Reshaping a nanobody against a nucleotidyltransferase domain

A phenylalanine juts from a helix of the target, a polymerase beta nucleotidyltransferase domain-containing protein from the FCB group of bacteria. The starting nanobody gathers around this ring and reaches across to a strand with charged residues along and beside it.

Target sequence: MALCIEDNHLEAVQRILNLHFEGMEVWAHGSRVTGVDLTPETELELVAISERPLSFEVMTAVEKAFVDSGLPFRVDIMDWAKLPESLQKQIKKEHVVVQAAAEQ

Starting nanobody: EVQLVESGGGVVQPGGSLRLSCAASGFTFRDYIMSWVRQAPGKGPEWVSSIGLKGRYTMYADSVKGRFTISRDNSKNTLYLQMNSLRPEDTALYYCAKDLGEDSIFTRSSQGTLVTVSS

Every structure and outcome here is computed, and none is measured in an experiment. Numbering runs sequentially along each chain, without an antibody scheme. Each round mutates the template, meaning the best binder so far, and is compared with it.

Round 1. Problem: The binder takes arginine 30 to tyrosine, serine 50 to glycine, methionine 59 to isoleucine and leucine 100 to isoleucine. Its Arg30 lies against target Arg74, while its Ser50 and Met59 rest on target Phe56, which Leu100 grazes. What is the expected affinity change? Solution: A decrease. Tyr30 adds a backbone hydrogen bond to Arg74 and both isoleucines meet Phe56, but Gly50 hardly reaches the ring, and binder Asp31 loses its backbone hydrogen bond to target Lys64. This round alone cannot divide the blame.

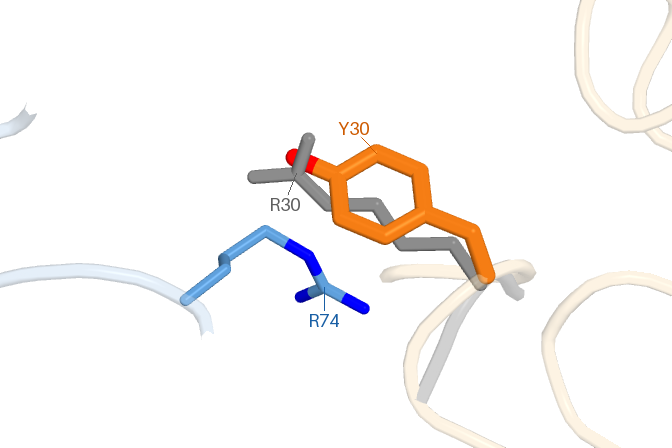
Arginine 30 to tyrosine beside target Arg74, with the old side chain in gray, the new one in orange and the target in blue. Only one of the repeated predictions is pictured each time, with dashes for its possible hydrogen bonds; some don't hold up in repeat predictions, and the text doesn't count them.

Round 2. Problem: Arginine 30 to tyrosine comes alone, removing a positive charge pressed against target Arg74. Is this variant predicted to bind more strongly? Solution: No, it appears to bind more weakly. Tyr30 stays against Arg74 and gains a backbone hydrogen bond to it, so the contacts do not explain the decline.

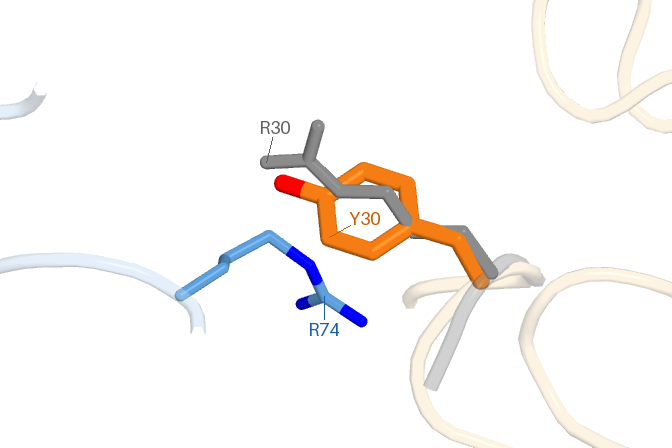
Arginine 30 to tyrosine next to target Arg74.

Round 3. Problem: Binder Asp31 forms a salt bridge with target Arg74 and contacts target Val67 and Lys64. Does aspartate 31 to histidine strengthen the binder's modelled hold? Solution: No, predicted binding gets much weaker. His31 keeps the Val67 and Lys64 contacts, but the salt bridge disappears and binder Arg30 no longer rests on Arg74. That target arginine probably needs a negative partner here.

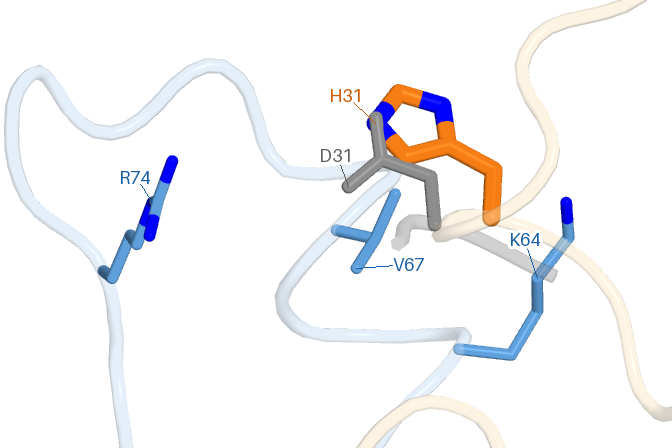
Aspartate 31 to histidine among target Lys64, Val67 and Arg74.

Round 4. Problem: Suppose the template acquires tyrosine 32 to leucine, isoleucine 33 to asparagine, leucine 53 to valine and tyrosine 57 to arginine. The first three old residues respectively skim target Lys64, meet Thr60 and contact Glu63, while Tyr57 spans target Phe56, Met59, Glu63 and the Ile77 backbone. Which way would predicted binding move? Solution: Sharply downward, most likely. The variant cannot be placed reliably on the target. Losing so much nonpolar surface is a plausible cause, though no mutation is isolated.

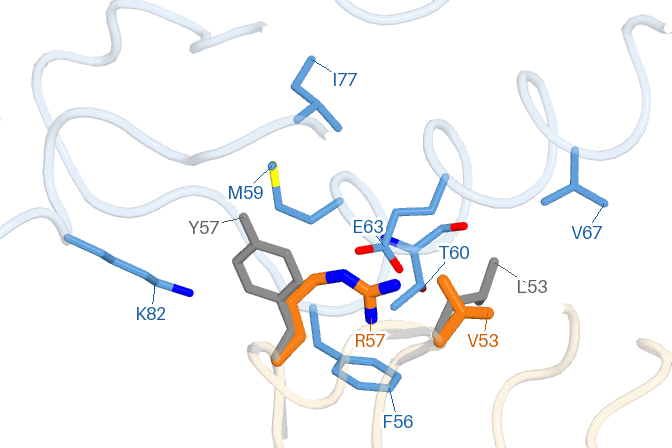
Tyrosine 57 to arginine and leucine 53 to valine, overlaid on the template's pose near target Phe56, Met59, Glu63 and Ile77.

Round 5. Problem: Binder Leu100 only brushes target Phe56. Up, down or flat: predicted binding after leucine 100 to phenylalanine? Solution: Flat, so the starting design remains the template. Phe100 does settle against Phe56, which suggests that extra contact from this position adds little.

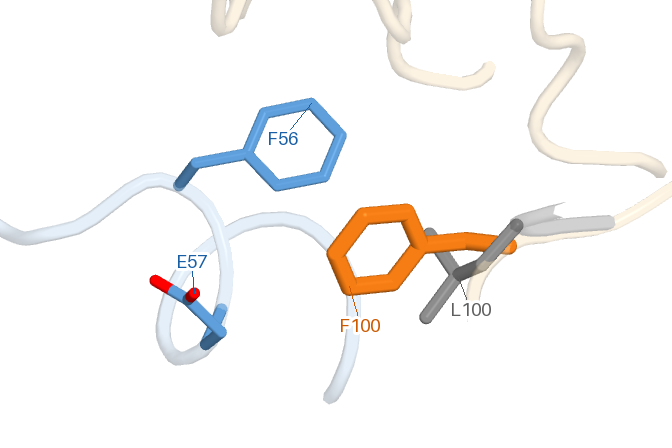
Leucine 100 to phenylalanine near target Phe56 and Glu57.

Round 6. Problem: Binder Gly52 makes only glancing contact with target Phe56, Thr60 and Glu63. What is the expected affinity change for glycine 52 to aspartate? Solution: An increase, and Asp52 joins the template. It lies against Glu63 despite their shared negative charge. Binder Tyr57 trades Glu63 for target Asp79 and Lys82, while binder Asp31 and Leu53 lose their backbone hydrogen bonds to target Lys64 and Glu63. The benefit may come from this resettling of the interface.

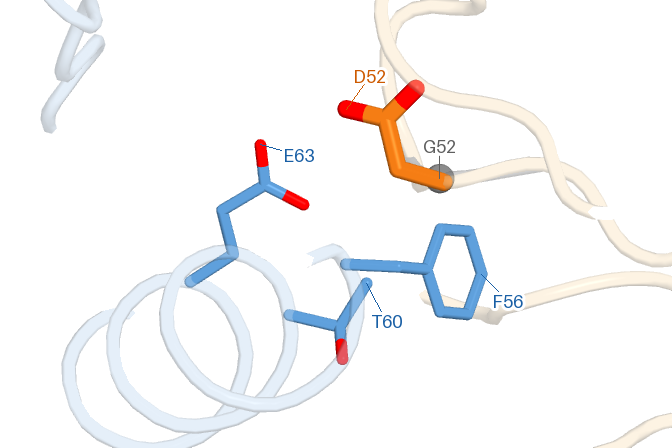
Glycine 52 to aspartate beside target Phe56, Thr60 and Glu63.

Round 7. Problem: Binder Lys54 forms salt bridges with target Glu43 and Asp76. Is the lysine 54 to arginine variant predicted to bind more strongly? Solution: Yes, it appears to, and it becomes the template. Arg54 keeps those bridges and adds a hydrogen bond to the backbone of target Val75. Its broad guanidinium group offers more hydrogen bond donors, which probably outweighs its closeness to the positive target Arg74.

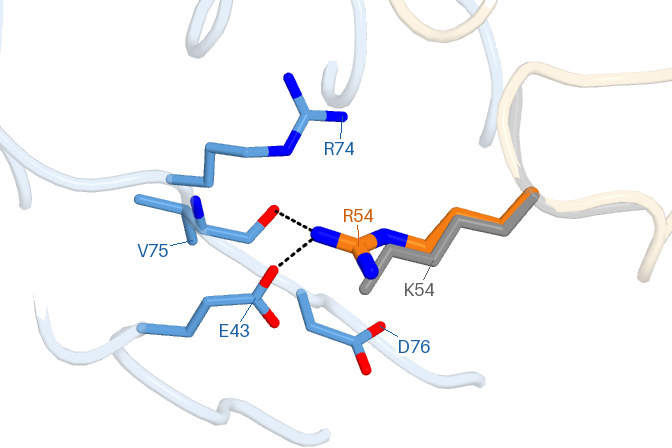
Lysine 54 to arginine with target Glu43, Arg74, Val75 and Asp76.

Round 8. Problem: The mutations are tyrosine 32 to histidine, isoleucine 33 to valine, leucine 100 to proline and glycine 101 to leucine. Binder Ile33 rests on target Thr60 and Leu100 skims target Phe56, while the others make no lasting contact. Does the set strengthen the modelled hold? Solution: Yes, predicted binding strengthens, and all four are carried forward. Val33 meets both Phe56 and Thr60, whereas His32, Pro100 and Leu101 have no consistent partner. Valine may fit the helix better, but a change in loop shape could also be responsible.

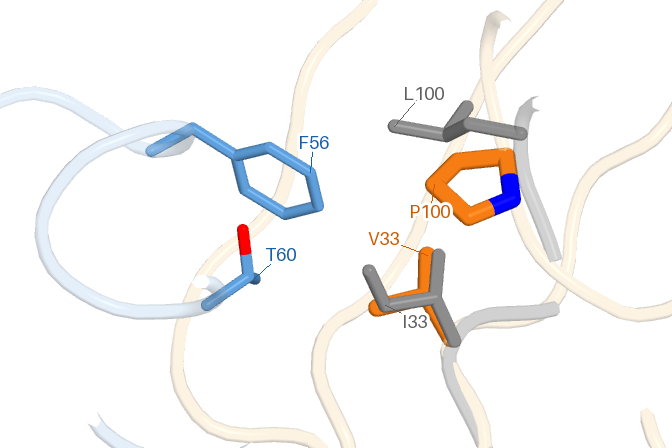
Isoleucine 33 to valine and leucine 100 to proline near target Phe56 and Thr60.

Round 9. Problem: Imagine the template with aspartate 31 to glutamate, serine 50 to methionine, arginine 56 to asparagine and tyrosine 57 to phenylalanine. Asp31 pairs with target Arg74, Ser50 meets target Phe56, and Arg56 engages target Asp76 and Met78. Tyr57 touches target Phe56, Met59 and Lys82 and hydrogen bonds to the Asp79 backbone. Where would predicted binding go? Solution: Far downward, most likely. The binder docks differently, with Met50 on target Leu87 and Phe57 on target Gly30, while Glu31 and Asn56 merely graze target Arg74 and Ser31. The replaced side chains probably help set the original orientation.

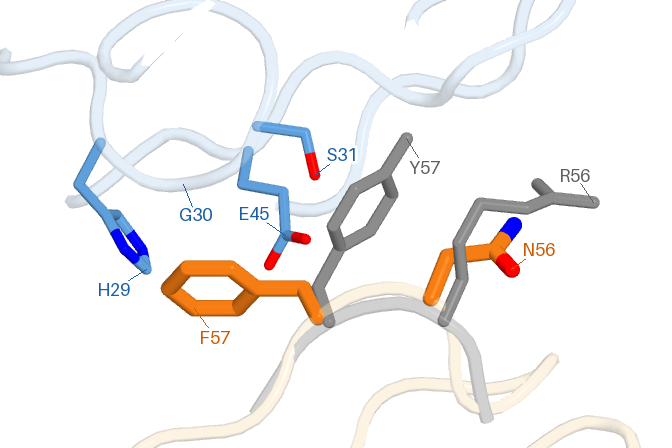
Tyrosine 57 to phenylalanine and arginine 56 to asparagine near target His29, Gly30, Ser31 and Glu45, with the old binder overlaid on the new pose.

Round 10. Problem: Binder Met59 leans on target Phe56. Up, down or flat: predicted binding after methionine 59 to asparagine? Solution: Flat, and the template keeps methionine. Asn59 still reaches the ring, so this contact does not seem to require a long nonpolar side chain.

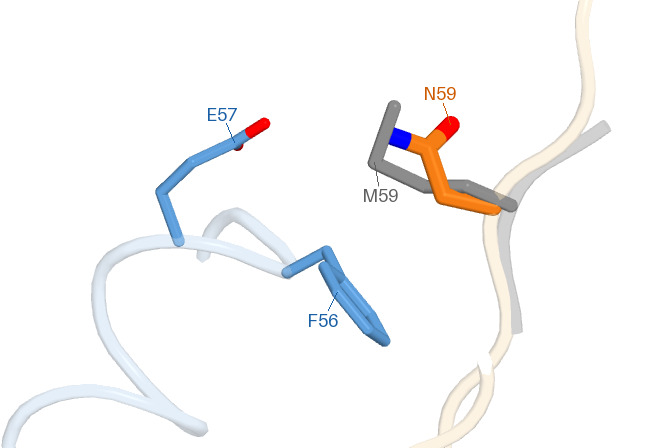
Methionine 59 to asparagine beside target Phe56 and Glu57.

Round 11. Problem: The binder takes aspartate 31 to tyrosine, arginine 54 to tyrosine, tyrosine 57 to arginine and threonine 58 to tyrosine. Asp31 bridges to target Arg74, and Arg54 to target Glu43 and Asp76. Tyr57 stretches from target Lys82 to Phe56, which Thr58 just reaches. What affinity change is expected? Solution: A large decrease. No dependable bound arrangement emerges, plausibly because the salt bridges and the aromatic contact are removed together.

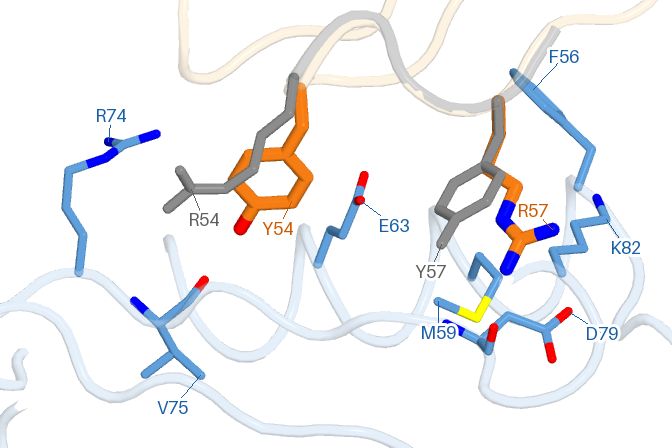
Tyrosine 57 to arginine and arginine 54 to tyrosine, overlaid on the template's pose near target Phe56, Met59, Arg74 and Asp79.

Round 12. Problem: Aspartate 52 to glycine, arginine 54 to lysine and proline 100 to leucine restore starting residues, alongside isoleucine 105 to proline. Asp52 touches target Glu63, Arg54 engages target Glu43, Val75 and Asp76, and the other two lack regular contacts. Is stronger binding predicted? Solution: No, it appears much weaker. Lys54 keeps the salt bridges without the Val75 hydrogen bond, Gly52 scarcely meets the helix, and binder Tyr57 returns to target Glu63 and Ile77. Undoing rounds 6 and 7 is a likely cause, though the other mutations may contribute.

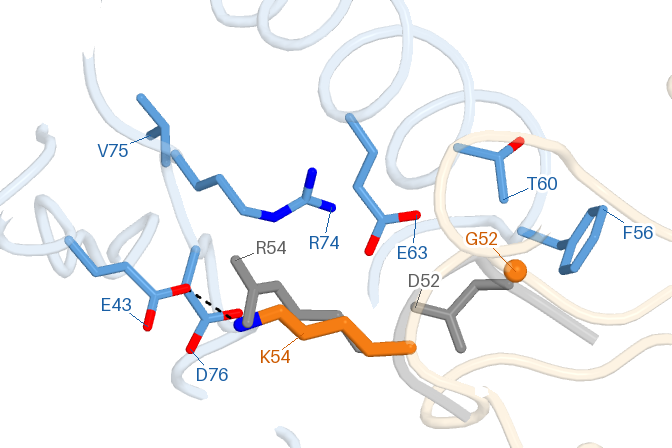
Arginine 54 to lysine and aspartate 52 to glycine with target Glu43, Glu63, Val75 and Asp76.

Round 13. Problem: The mutations are arginine 30 to leucine, isoleucine 51 to aspartate, arginine 54 to tyrosine and leucine 101 to valine. Arg30 lies along target Arg74, Ile51 brushes target Phe56, Arg54 bridges target Glu43 and Asp76, and Leu101 has no stable partner. Does the modelled hold tighten? Solution: No, predicted binding gets far weaker. The variant's position is too uncertain to read contacts from. It shares Tyr54 with round 11, but a charge at the normally inward-facing position 51 could also disturb the nanobody itself.

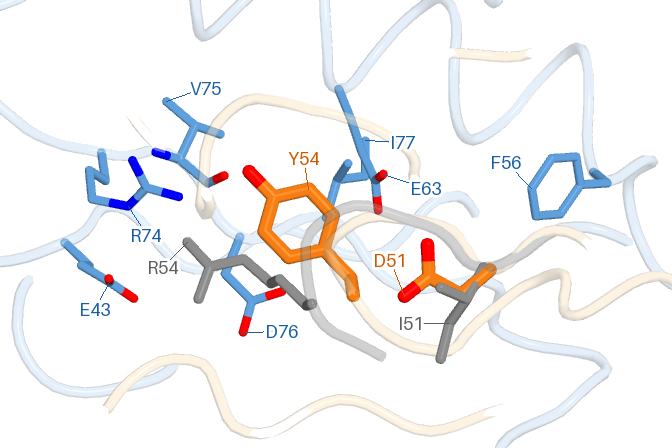
Arginine 54 to tyrosine and isoleucine 51 to aspartate, overlaid on the template's pose near target Glu43, Phe56, Arg74 and Asp76.

Round 14. Problem: Binder Arg56 forms a salt bridge with target Asp76 and lies across target Met78. If the template acquires arginine 56 to lysine, which direction would predicted binding move? Solution: Steeply downward, most likely. Lys56 retains the bridge but leaves Met78. Binder Val33 also slips off target Phe56, although Arg30 gains a backbone hydrogen bond to target Arg74. Charge alone seems insufficient, and arginine's flat end may matter for covering the methionine.

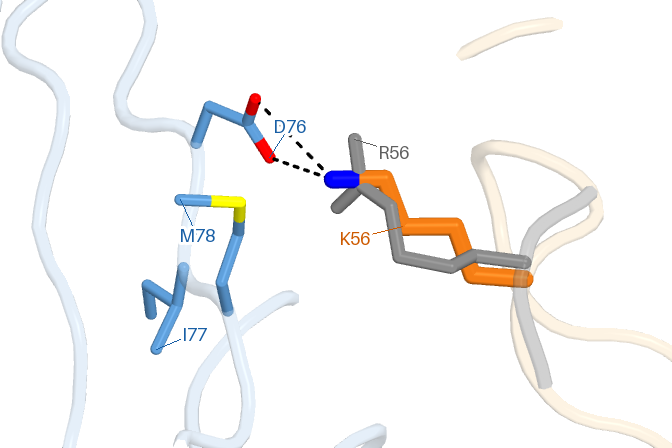
Arginine 56 to lysine beside target Asp76, Ile77 and Met78.

Round 15. Problem: Binder Val33 sits against target Phe56 and Thr60. Up, down or flat: predicted binding after valine 33 to asparagine? Solution: Down. Asn33 keeps Thr60 but loses Phe56, while binder Arg30 again gains its backbone hydrogen bond to target Arg74. A polar amide probably suits this spot beside the ring less well than valine's methyl groups.

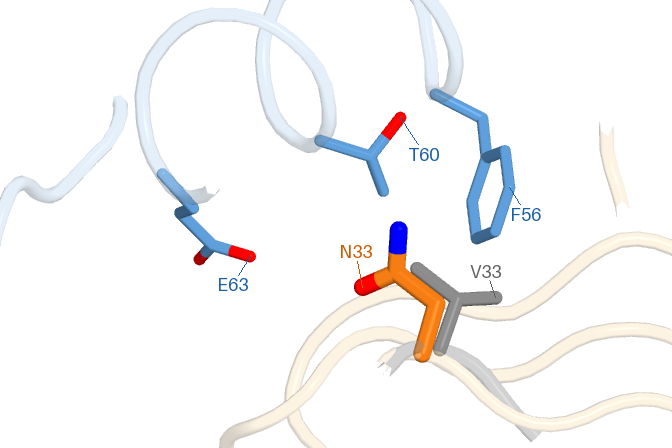
Valine 33 to asparagine near target Phe56, Thr60 and Glu63.

Round 16. Problem: Arginine 56 to asparagine shortens and neutralizes the binder side chain that engages target Asp76 and Met78. What is the expected affinity change? Solution: A decrease. Asn56 loses both partners and only grazes target Lys82, again suggesting that arginine's reach and shape matter. The contacts do not explain why lysine, which keeps the salt bridge, costs more.

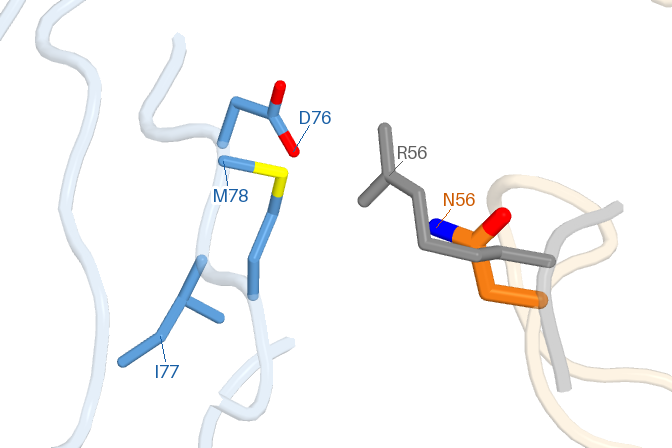
Arginine 56 to asparagine beside target Asp76, Ile77 and Met78.

Round 17. Problem: Aspartate 52 to glycine comes alone, removing the binder's acid from beside target Glu63. Is this variant predicted to bind more strongly? Solution: No, it appears to bind far more weakly. Gly52 makes only faint contact, binder Val33 loses target Phe56, and binder Tyr57 moves from target Asp79 and Lys82 back to Glu63 and Ile77. This supports the idea that Asp52 helps position its neighbours.

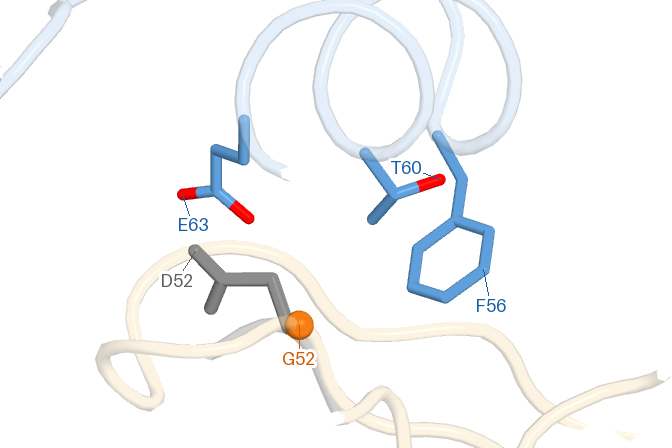
Aspartate 52 to glycine with target Phe56, Thr60 and Glu63.

Round 18. Problem: Aspartate 52 to glutamine puts a longer, neutral side chain where the binder touches target Glu63. Does it strengthen the modelled hold? Solution: No, predicted binding gets much weaker. Gln52 leaves Glu63 for target Phe56, Met59 and Thr60, hydrogen bonding to Thr60 and the Phe56 backbone. These favorable-looking contacts do not account for the drop. With glycine also faring poorly, aspartate's particular size or charge seems to matter.

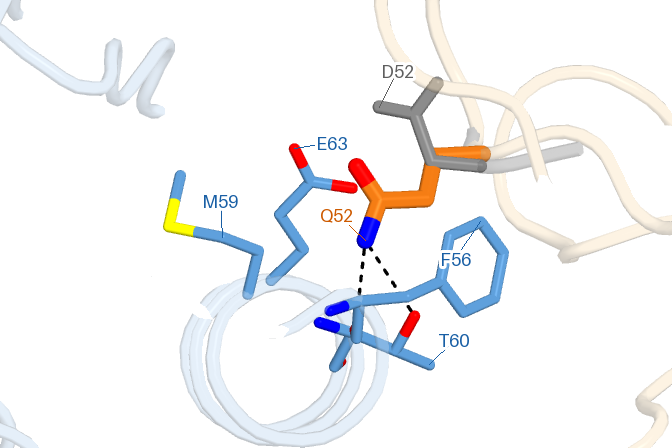
Aspartate 52 to glutamine among target Phe56, Met59, Thr60 and Glu63.

The best design overall is the template made in round 8. It carries tyrosine 32 to histidine, isoleucine 33 to valine, glycine 52 to aspartate, lysine 54 to arginine, leucine 100 to proline and glycine 101 to leucine. It is predicted to bind far better than the starting nanobody, and its interface is modelled with confidence.

Final sequence: EVQLVESGGGVVQPGGSLRLSCAASGFTFRDHVMSWVRQAPGKGPEWVSSIDLRGRYTMYADSVKGRFTISRDNSKNTLYLQMNSLRPEDTALYYCAKDPLEDSIFTRSSQGTLVTVSS

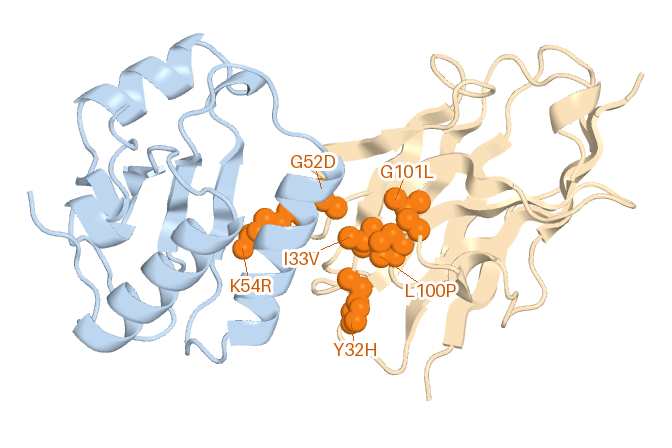
The whole final complex, with the target in pale blue, the binder in pale orange and the side chains that differ from the start as orange spheres.

What does this target want from a binder? Along the strand and its neighbouring loops, the predictions favor complementary charges of particular shapes. These are an aspartate at binder position 31 for target Arg74, an arginine at 54 for target Glu43, Asp76 and the Val75 backbone, and an arginine at 56 for target Asp76 and Met78. Lysine is a poorer substitute for either arginine.

At the helix, they favor a small nonpolar residue such as valine at binder position 33, against target Phe56 and Thr60, and an aspartate at 52 beside target Glu63. Binder Tyr57 links this helix to target Asp79 and Lys82 and looks worth keeping, though it is never mutated alone. Binder positions 59 and 100 appear more tolerant.

The predictions weigh against replacing several of the main contact residues at once, and against removing a charge just because it sits near a like one, as binder Arg30 and Asp52 do. They also caution against judging a mutation by its new contacts alone, since added hydrogen bonds at both those positions accompany weaker predicted binding.